Nanobody mutations against a DUF1059 domain-containing protein

The surface that this nanobody covered had two parts: a helical patch rich in hydrophobic side chains and, beside it, strands carrying a phenylalanine and a glutamate. It belonged to a DUF1059 domain-containing protein from the Parcubacteria group.

Target sequence: MSENKELKEAFKLTCHDVGVDCDVEFIGKDFEEIMKKASVHAAAEHNLPIIPPNIMKKCALALRGIYLDENGNEVKK

Starting nanobody: EVQLVESGGGLVQAGGSLRLSCVASGIISSSGAYAWYRQPPGNERDWVATILGGYTVYADSVKGRFTVSRDNAKNTLYLQMNSLEPEDTATYYCWDKRRDIWGQGTLVTVSS

Structure prediction before any mutation:
């Protein structure tokens, strides 16, 4: 029987959130971690070595809070 | 239960300044995501500013005039509003994006 466990707080961003036709999702503890992951992906897969300010704004506005279970899977609260 | 309470609103003349506060009963985190919105009389709620750690972003209509900030020790978000215009008249709300919790709002009226 599962004991009372606290869900991990995290944030999520997807390529679709900023208008890119891409199914990749980014999960991190904060905006900085997510943007590091997104930057690597954008440089490698979308030929975008530097994220422009207008895309950065879209990322910031689209970012949403999520909760993760002990296995790292997103759960709804 | 976590609550957000805005304050600092009032009547101010065009060209004036006000500083709004949003005090949280829970923790305001440097890793959290918070925003200010406003609702002009008879209109829908409009986005004003967002703060994510060290990153801030503003609606075009307030950019250069409004500044959002955070004091984690006091569990308080601030919105500094300068060069106020009558079009800034609205009820201002703070929002905790992670928890989807809104404050009750504080009224700002800017007279010409």
């Amino acid at each position: 029987m599962s004991e009372n466990k606290e869900l991990k707080e995290a944030f999520k961003l997807t390529c679709h959130d900023v208008g890119v036709d891409c199914d990749v999702e980014f999960i991190g503890k904060d905006f900085e971690e997510i943007m590091k992951k997104a930057s690597v992906h954008a440089a490698a897969e979308h030929n975008l070595p530097i994220i422009p300010p207008n895309i950065m704004k879209k990322c910031a506005l689209a970012l949403r809070g999520i909760y993760l279970d002990e296995n790292g899977n997103e759960v709804k609260k | 239960e976590v609550q957000l309470v805005e304050s600092g609103g009032g009547l101010v003349q065009a060209g004036g300044s006000l500083r709004l506060s949003c005090v949280a009963s829970g923790i305001i985190s440097s890793s959290g995501a918070y925003a200010w919105y406003r609702q002009p009389p008879g209109n829908e709620r409009d986005w004003v500013a967002t703060i994510l750690g060290g990153y801030t972003v503003y609606a075009d209509s307030v950019k250069g005039r409004f500044t959002v900030s955070r004091d984690n020790a006091k569990n308080t978000l601030y919105l500094q509003m300068n060069s106020l215009e009558p079009e800034d008249t609205a009820t201002y709300y703070c929002w905790d994006k992670r928890r989807d919790i809104w404050g009750q709002g504080t009224l700002v009226t800017v007279s010409s």

Every structure and binding change here was computed, and none was measured. Residues are numbered sequentially along each chain, not by an antibody scheme. Each trial began from the best design so far, the parent sequence.

1. We began with the binder's tyrosine 55 to tryptophan, in CDR2, where the tyrosine lay against the target's Phe31, Met56 and Ala60. The variant was predicted to bind worse. It had no reliable placement, perhaps because the larger ring fitted this patch poorly.

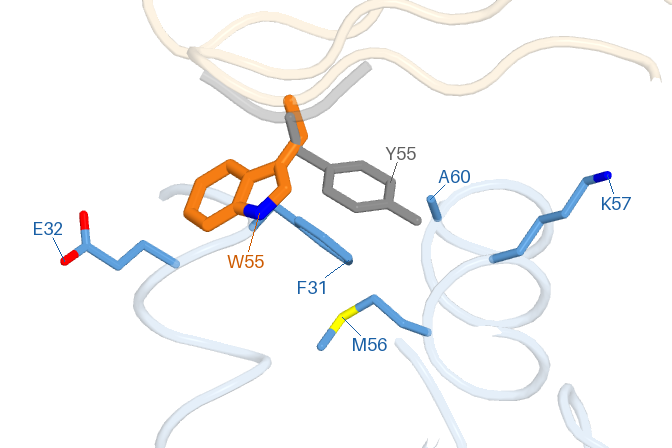
Tyrosine 55 (gray) to tryptophan (orange), with target residues including Phe31, Met56 and Ala60 in blue. The close-ups each come from a single predicted structure, whose polar contacts are dashed; a bond that most other predictions lack is treated as absent in the text.

2. Next came tyrosine 55 to alanine, removing the ring from those same three target residues. In the model, this binder greatly underperformed the parent sequence. Its position was uncertain, and a methyl group probably could not cover the hydrophobic surface that the ring had buried.

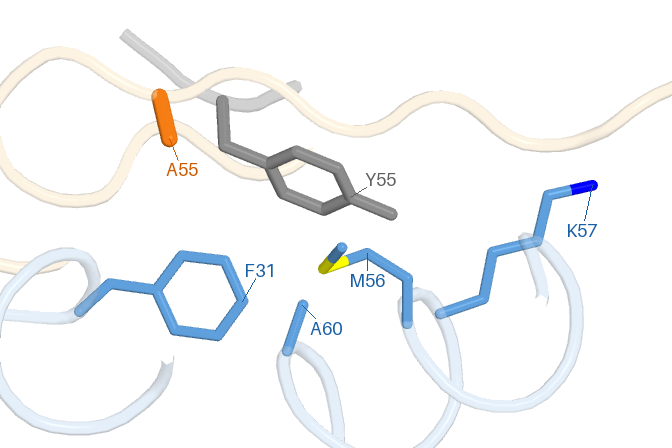
Tyrosine 55 to alanine, beside the target's Phe31, Met56 and Ala60.

3. Tyrosine 55 to isoleucine offered that patch a branched hydrocarbon. It was predicted to impair binding severely. No dependable complex emerged, suggesting that hydrophobicity alone could not replace the flat ring.

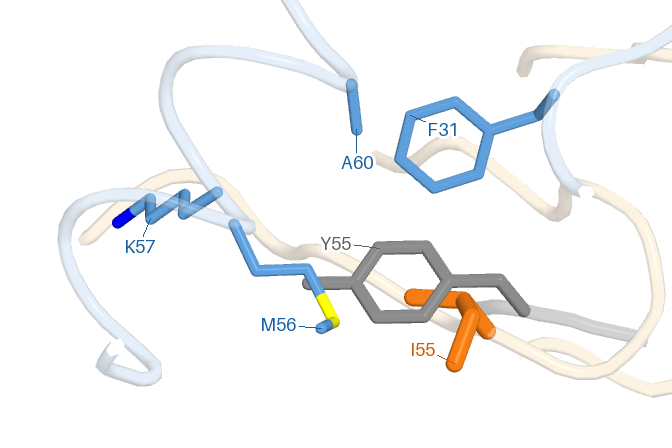
Tyrosine 55 to isoleucine, with the target's Phe31, Met56 and Ala60.

4. This trial paired threonine 50 to arginine with tyrosine 55 to threonine. Thr50, also in CDR2, only grazed the target's Leu61, while Tyr55 covered its helical patch. With both mutations, the binder was expected to bind far worse. Its contacts could not be trusted. A bulky charge near Leu61, the missing ring, or both could have been responsible.

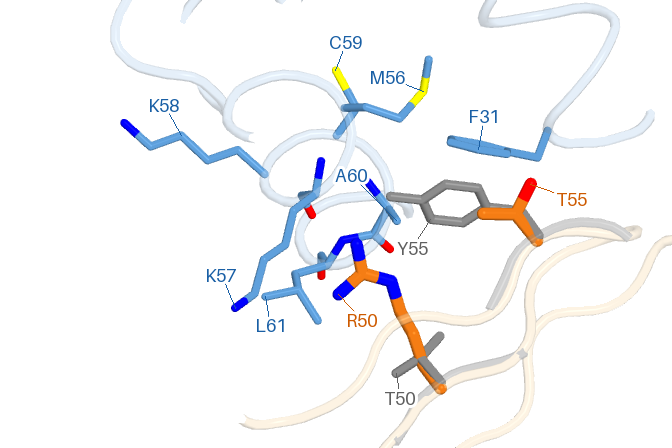
Threonine 50 to arginine and tyrosine 55 to threonine, overlaid on the parent's pose near the target's Phe31, Met56 and Leu61.

5. In CDR1, serine 31 to arginine changed a residue that brushed the target's Phe11, Lys29 and Asp30. For predicted binding it was roughly neutral, and the serine stayed. The arginine leaned on Lys29 and Asp30, where attraction and repulsion may have cancelled.

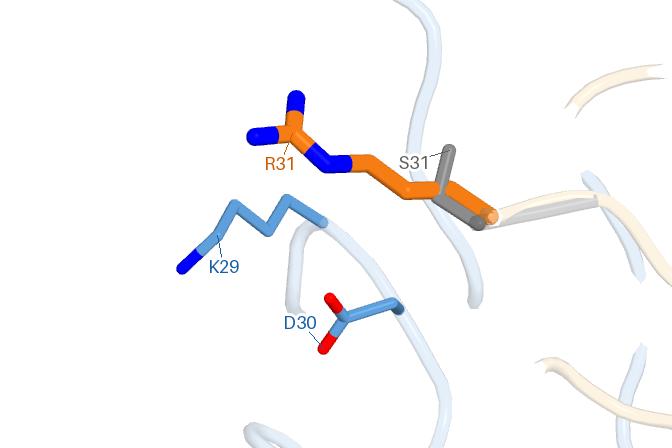
Serine 31 to arginine, with the target's Lys29 and Asp30.

6. In CDR3 came arginine 98 to methionine. The arginine rested on the target's Glu9 and Phe11, with a salt bridge to Glu9 and a hydrogen bond to the Ala10 backbone. The mutation favored computed binding and entered the parent sequence. Methionine gave up both polar bonds but still met Glu9 and Phe11, and it reached Gly65, Ile66 and Tyr67. Broader packing across the strands apparently outweighed the loss.

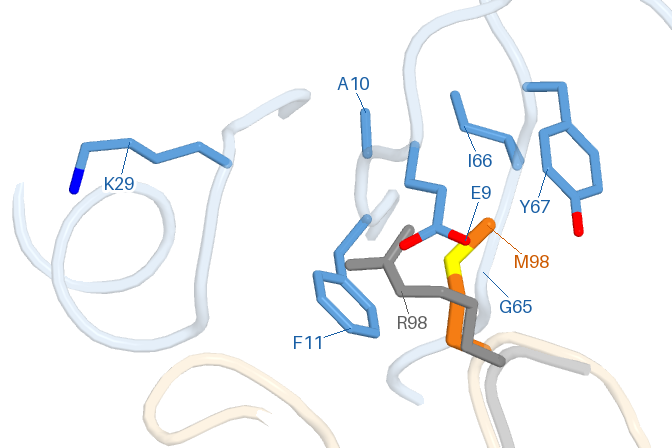
Arginine 98 to methionine, among the target's Glu9, Phe11, Gly65, Ile66 and Tyr67.

7. Tyrosine 55 to histidine came with lysine 97 to arginine. Tyr55 sat on its usual patch, and Lys97, in CDR3, hydrogen-bonded to the target backbone at Leu61 and Leu63. The variant was predicted to bind far worse. It could not be placed with confidence. Histidine's smaller, more polar ring may have suited the patch poorly, though this trial could not separate the mutations.

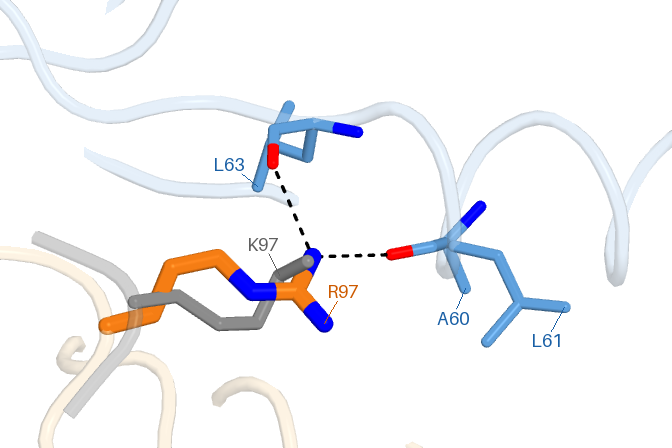
Lysine 97 to arginine, near the target's Ala60, Leu61 and Leu63.

8. Lysine 97 to isoleucine replaced the amine that bonded to the target's Leu61 and Leu63. The modelled binder fell far short of the parent sequence. No convincing arrangement was found, plausibly because isoleucine's side chain cannot donate hydrogen bonds to backbone carbonyls.

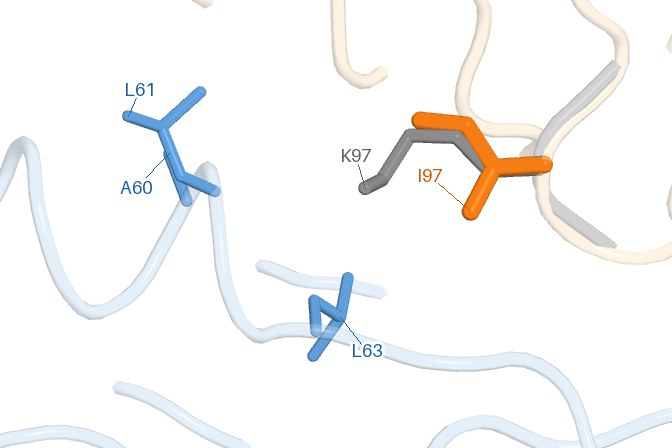
Lysine 97 to isoleucine, overlaid on the parent's pose by the target's Ala60, Leu61 and Leu63.

9. Alanine 33 to histidine, at a CDR1 contact with the target's Phe11, accompanied tyrosine 55 to isoleucine on the helical patch. Together they sharply impaired predicted binding. The complex was left unresolved. Isoleucine 55 had already been costly alone, so the histidine's share remained unknown.

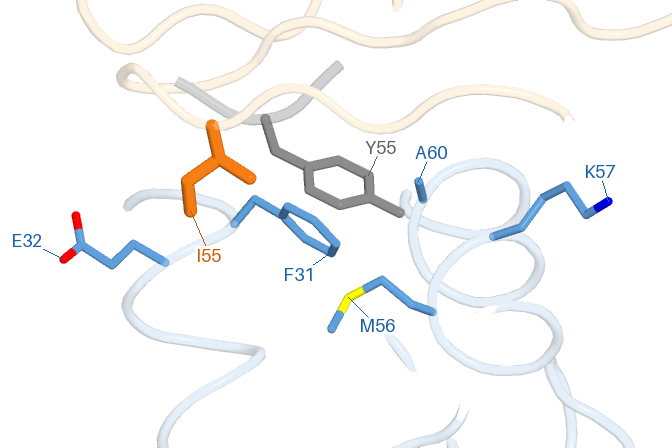
Tyrosine 55 to isoleucine, near the target's Phe31, Met56 and Ala60.

10. Tyrosine 55 to tryptophan returned, now alongside Met98, with the tyrosine still on the target's Phe31, Met56 and Ala60. With this mutation, the binder was expected to bind worse. Tryptophan kept Phe31 and Met56 but lost Ala60, while the binder's Asp60 gained a salt bridge to the target's Lys57. That bridge seemingly could not offset a poorer ring fit.

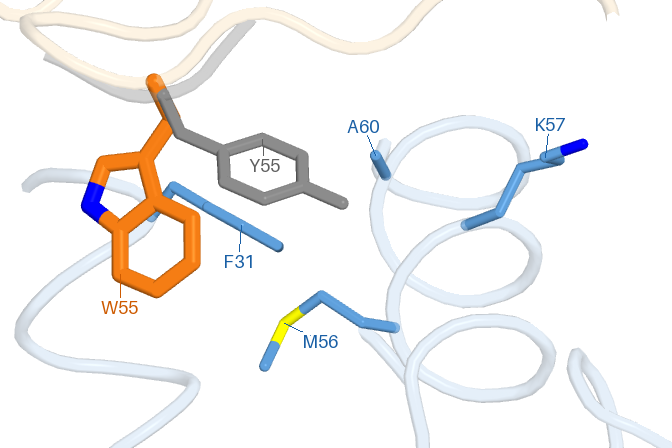
Tyrosine 55 to tryptophan, with the target's Phe31, Met56, Lys57 and Ala60.

11. Tyrosine 58 to phenylalanine removed a hydroxyl from a CDR2 residue that scarcely reached the target's Lys57. For computed binding it was about neutral, and it was not kept. The contact stayed marginal, so the hydroxyl probably contributed little.

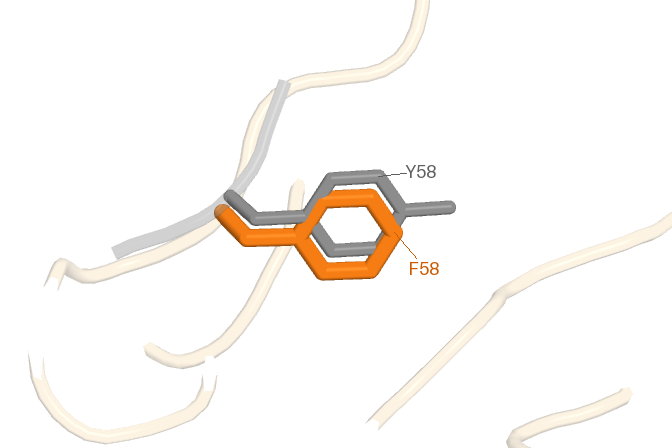
Tyrosine 58 to phenylalanine, with no target residue close enough to draw.

12. Leucine 52 to phenylalanine enlarged a CDR2 side chain nestled among the target's Phe31, Ala60 and Leu63. It strongly disfavored predicted binding. The model gave no trustworthy placement, and a rigid ring may have been too bulky for that space.

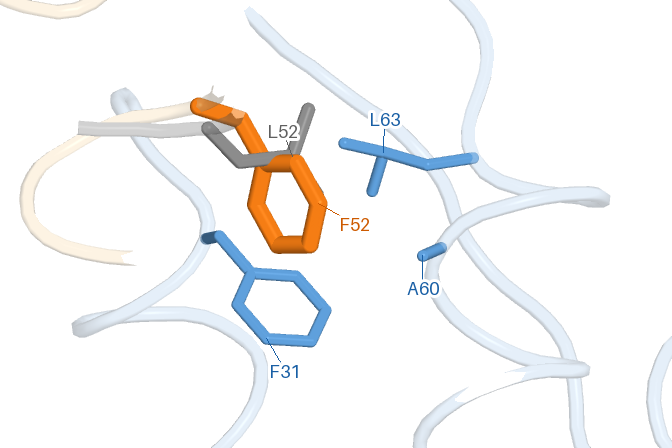
Leucine 52 to phenylalanine, among the target's Phe31, Ala60 and Leu63.

13. Arginine 99 to histidine altered a CDR3 residue that formed a salt bridge with the target's Glu9. The variant was predicted to bind better and became the parent sequence. Histidine both hydrogen-bonded to Glu9 and lay against it, so a compact, closer fit may have been worth more than a flexible charge pair.

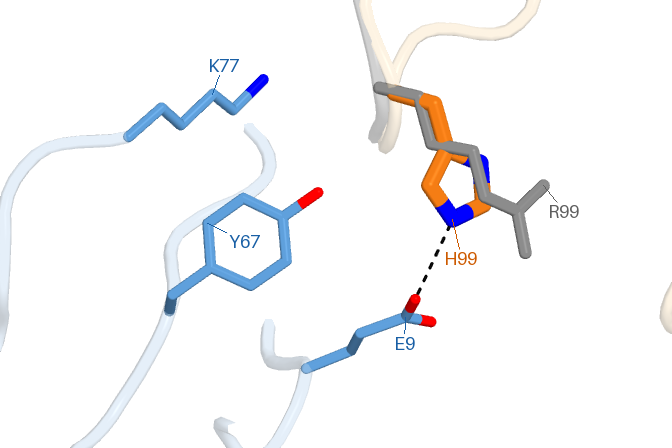
Arginine 99 to histidine, with the target's Glu9, Tyr67 and Lys77.

14. Glycine 32 to isoleucine was combined with leucine 52 to lysine. Gly32, in CDR1, skimmed the target's Phe11, and Leu52 contacted Phe31, Ala60 and Leu63. In the prediction, this binder trailed the parent sequence by a wide margin. Its placement was doubtful. Burying a charge at position 52 was a plausible cause, although neither mutation was tested alone.

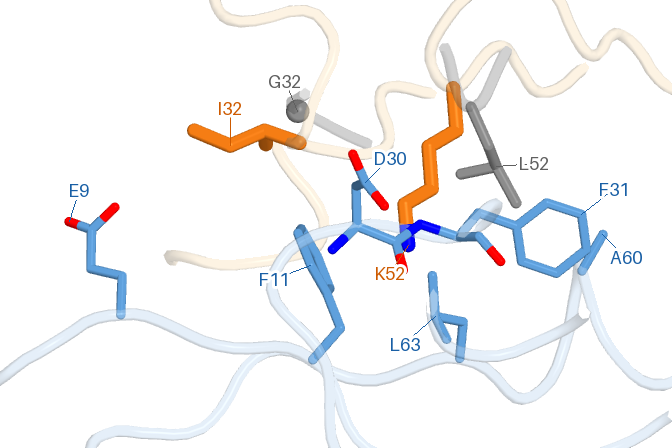
Glycine 32 to isoleucine and leucine 52 to lysine, overlaid on the parent's pose near the target's Phe11, Phe31, Ala60 and Leu63.

15. Lysine 97 to arginine was then made alone, where lysine bonded to the target backbone at Leu61 and Leu63. It made little difference to predicted binding, and the lysine stayed. Arginine bonded to the backbone at Ala60 and Leu63, suggesting that either long, positive donor could serve. That pointed to histidine 55 as the likelier problem in trial 7.

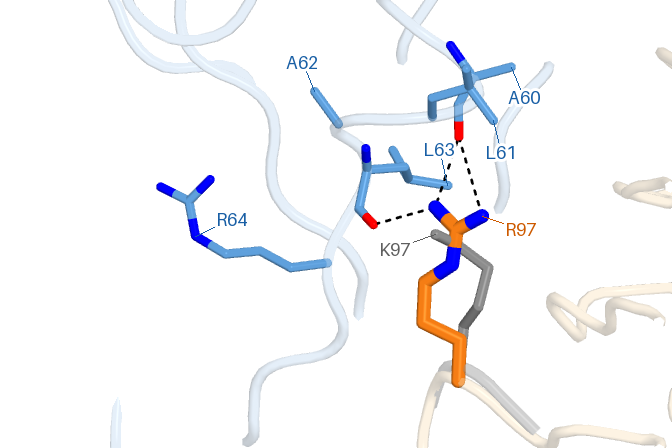
Lysine 97 to arginine, beside the target's Ala60 through Arg64.

16. Glycine 32 to lysine came with threonine 50 to isoleucine. The glycine lightly touched the target's Phe11, as the threonine did Ala60 and Leu61. With both mutations, the binder was expected to bind better, and both were kept. Lys32 made no lasting target contact, whereas Ile50 settled against Ala60 and Leu61. The binder's Lys97 also gained a hydrogen bond to the Ala60 backbone and a backbone-to-backbone bond with the target's Gly65. Hydrophobic packing by Ile50 was a plausible explanation, but no variant isolated it.

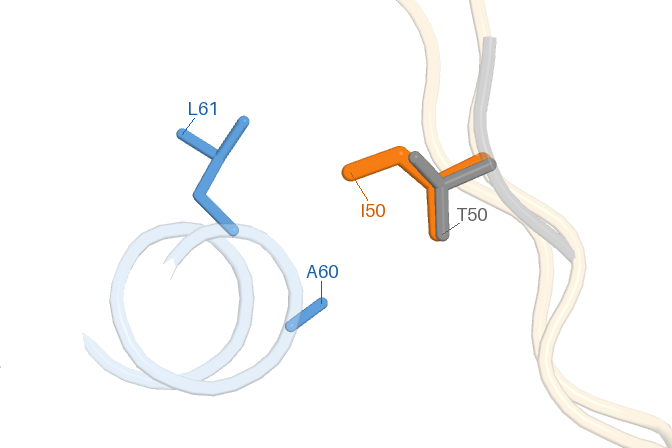
Threonine 50 to isoleucine, with the target's Ala60 and Leu61.

That last variant was the best overall, carrying Lys32, Ile50, Met98 and His99. It was predicted to bind far better than the starting nanobody, with moderate confidence in its modelled interface.

Final nanobody: EVQLVESGGGLVQAGGSLRLSCVASGIISSSKAYAWYRQPPGNERDWVAIILGGYTVYADSVKGRFTVSRDNAKNTLYLQMNSLEPEDTATYYCWDKMHDIWGQGTLVTVSS

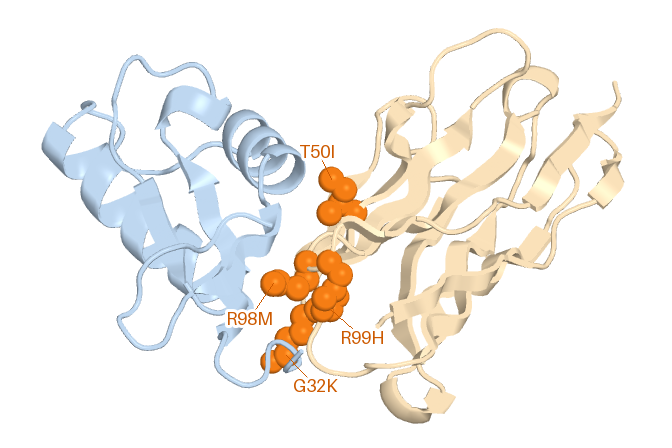
The final complex, with the target pale blue, the binder pale orange and the mutated side chains as orange spheres.

So what did this target want from a binder? On the helical patch, the predictions favored closely fitted hydrophobic side chains: tyrosine at binder position 55, leucine at 52 and, in company with Lys32, isoleucine at 50. The binder's Trp47 and Val57 also lay there but were never varied. In CDR3, they favored a long, positive hydrogen-bond donor at 97 for the target backbone, a flexible nonpolar methionine at 98 across the strands, and histidine at 99 against the target's Glu9.

The predictions argued against replacing Tyr55, whether with a larger ring or an aliphatic side chain, against bulk and possibly charge at 52, and against removing the donor at 97. They did not reward salt bridges for their own sake: twice, predicted binding improved when an arginine paired with Glu9 gave way to a residue that packed more fully against the target.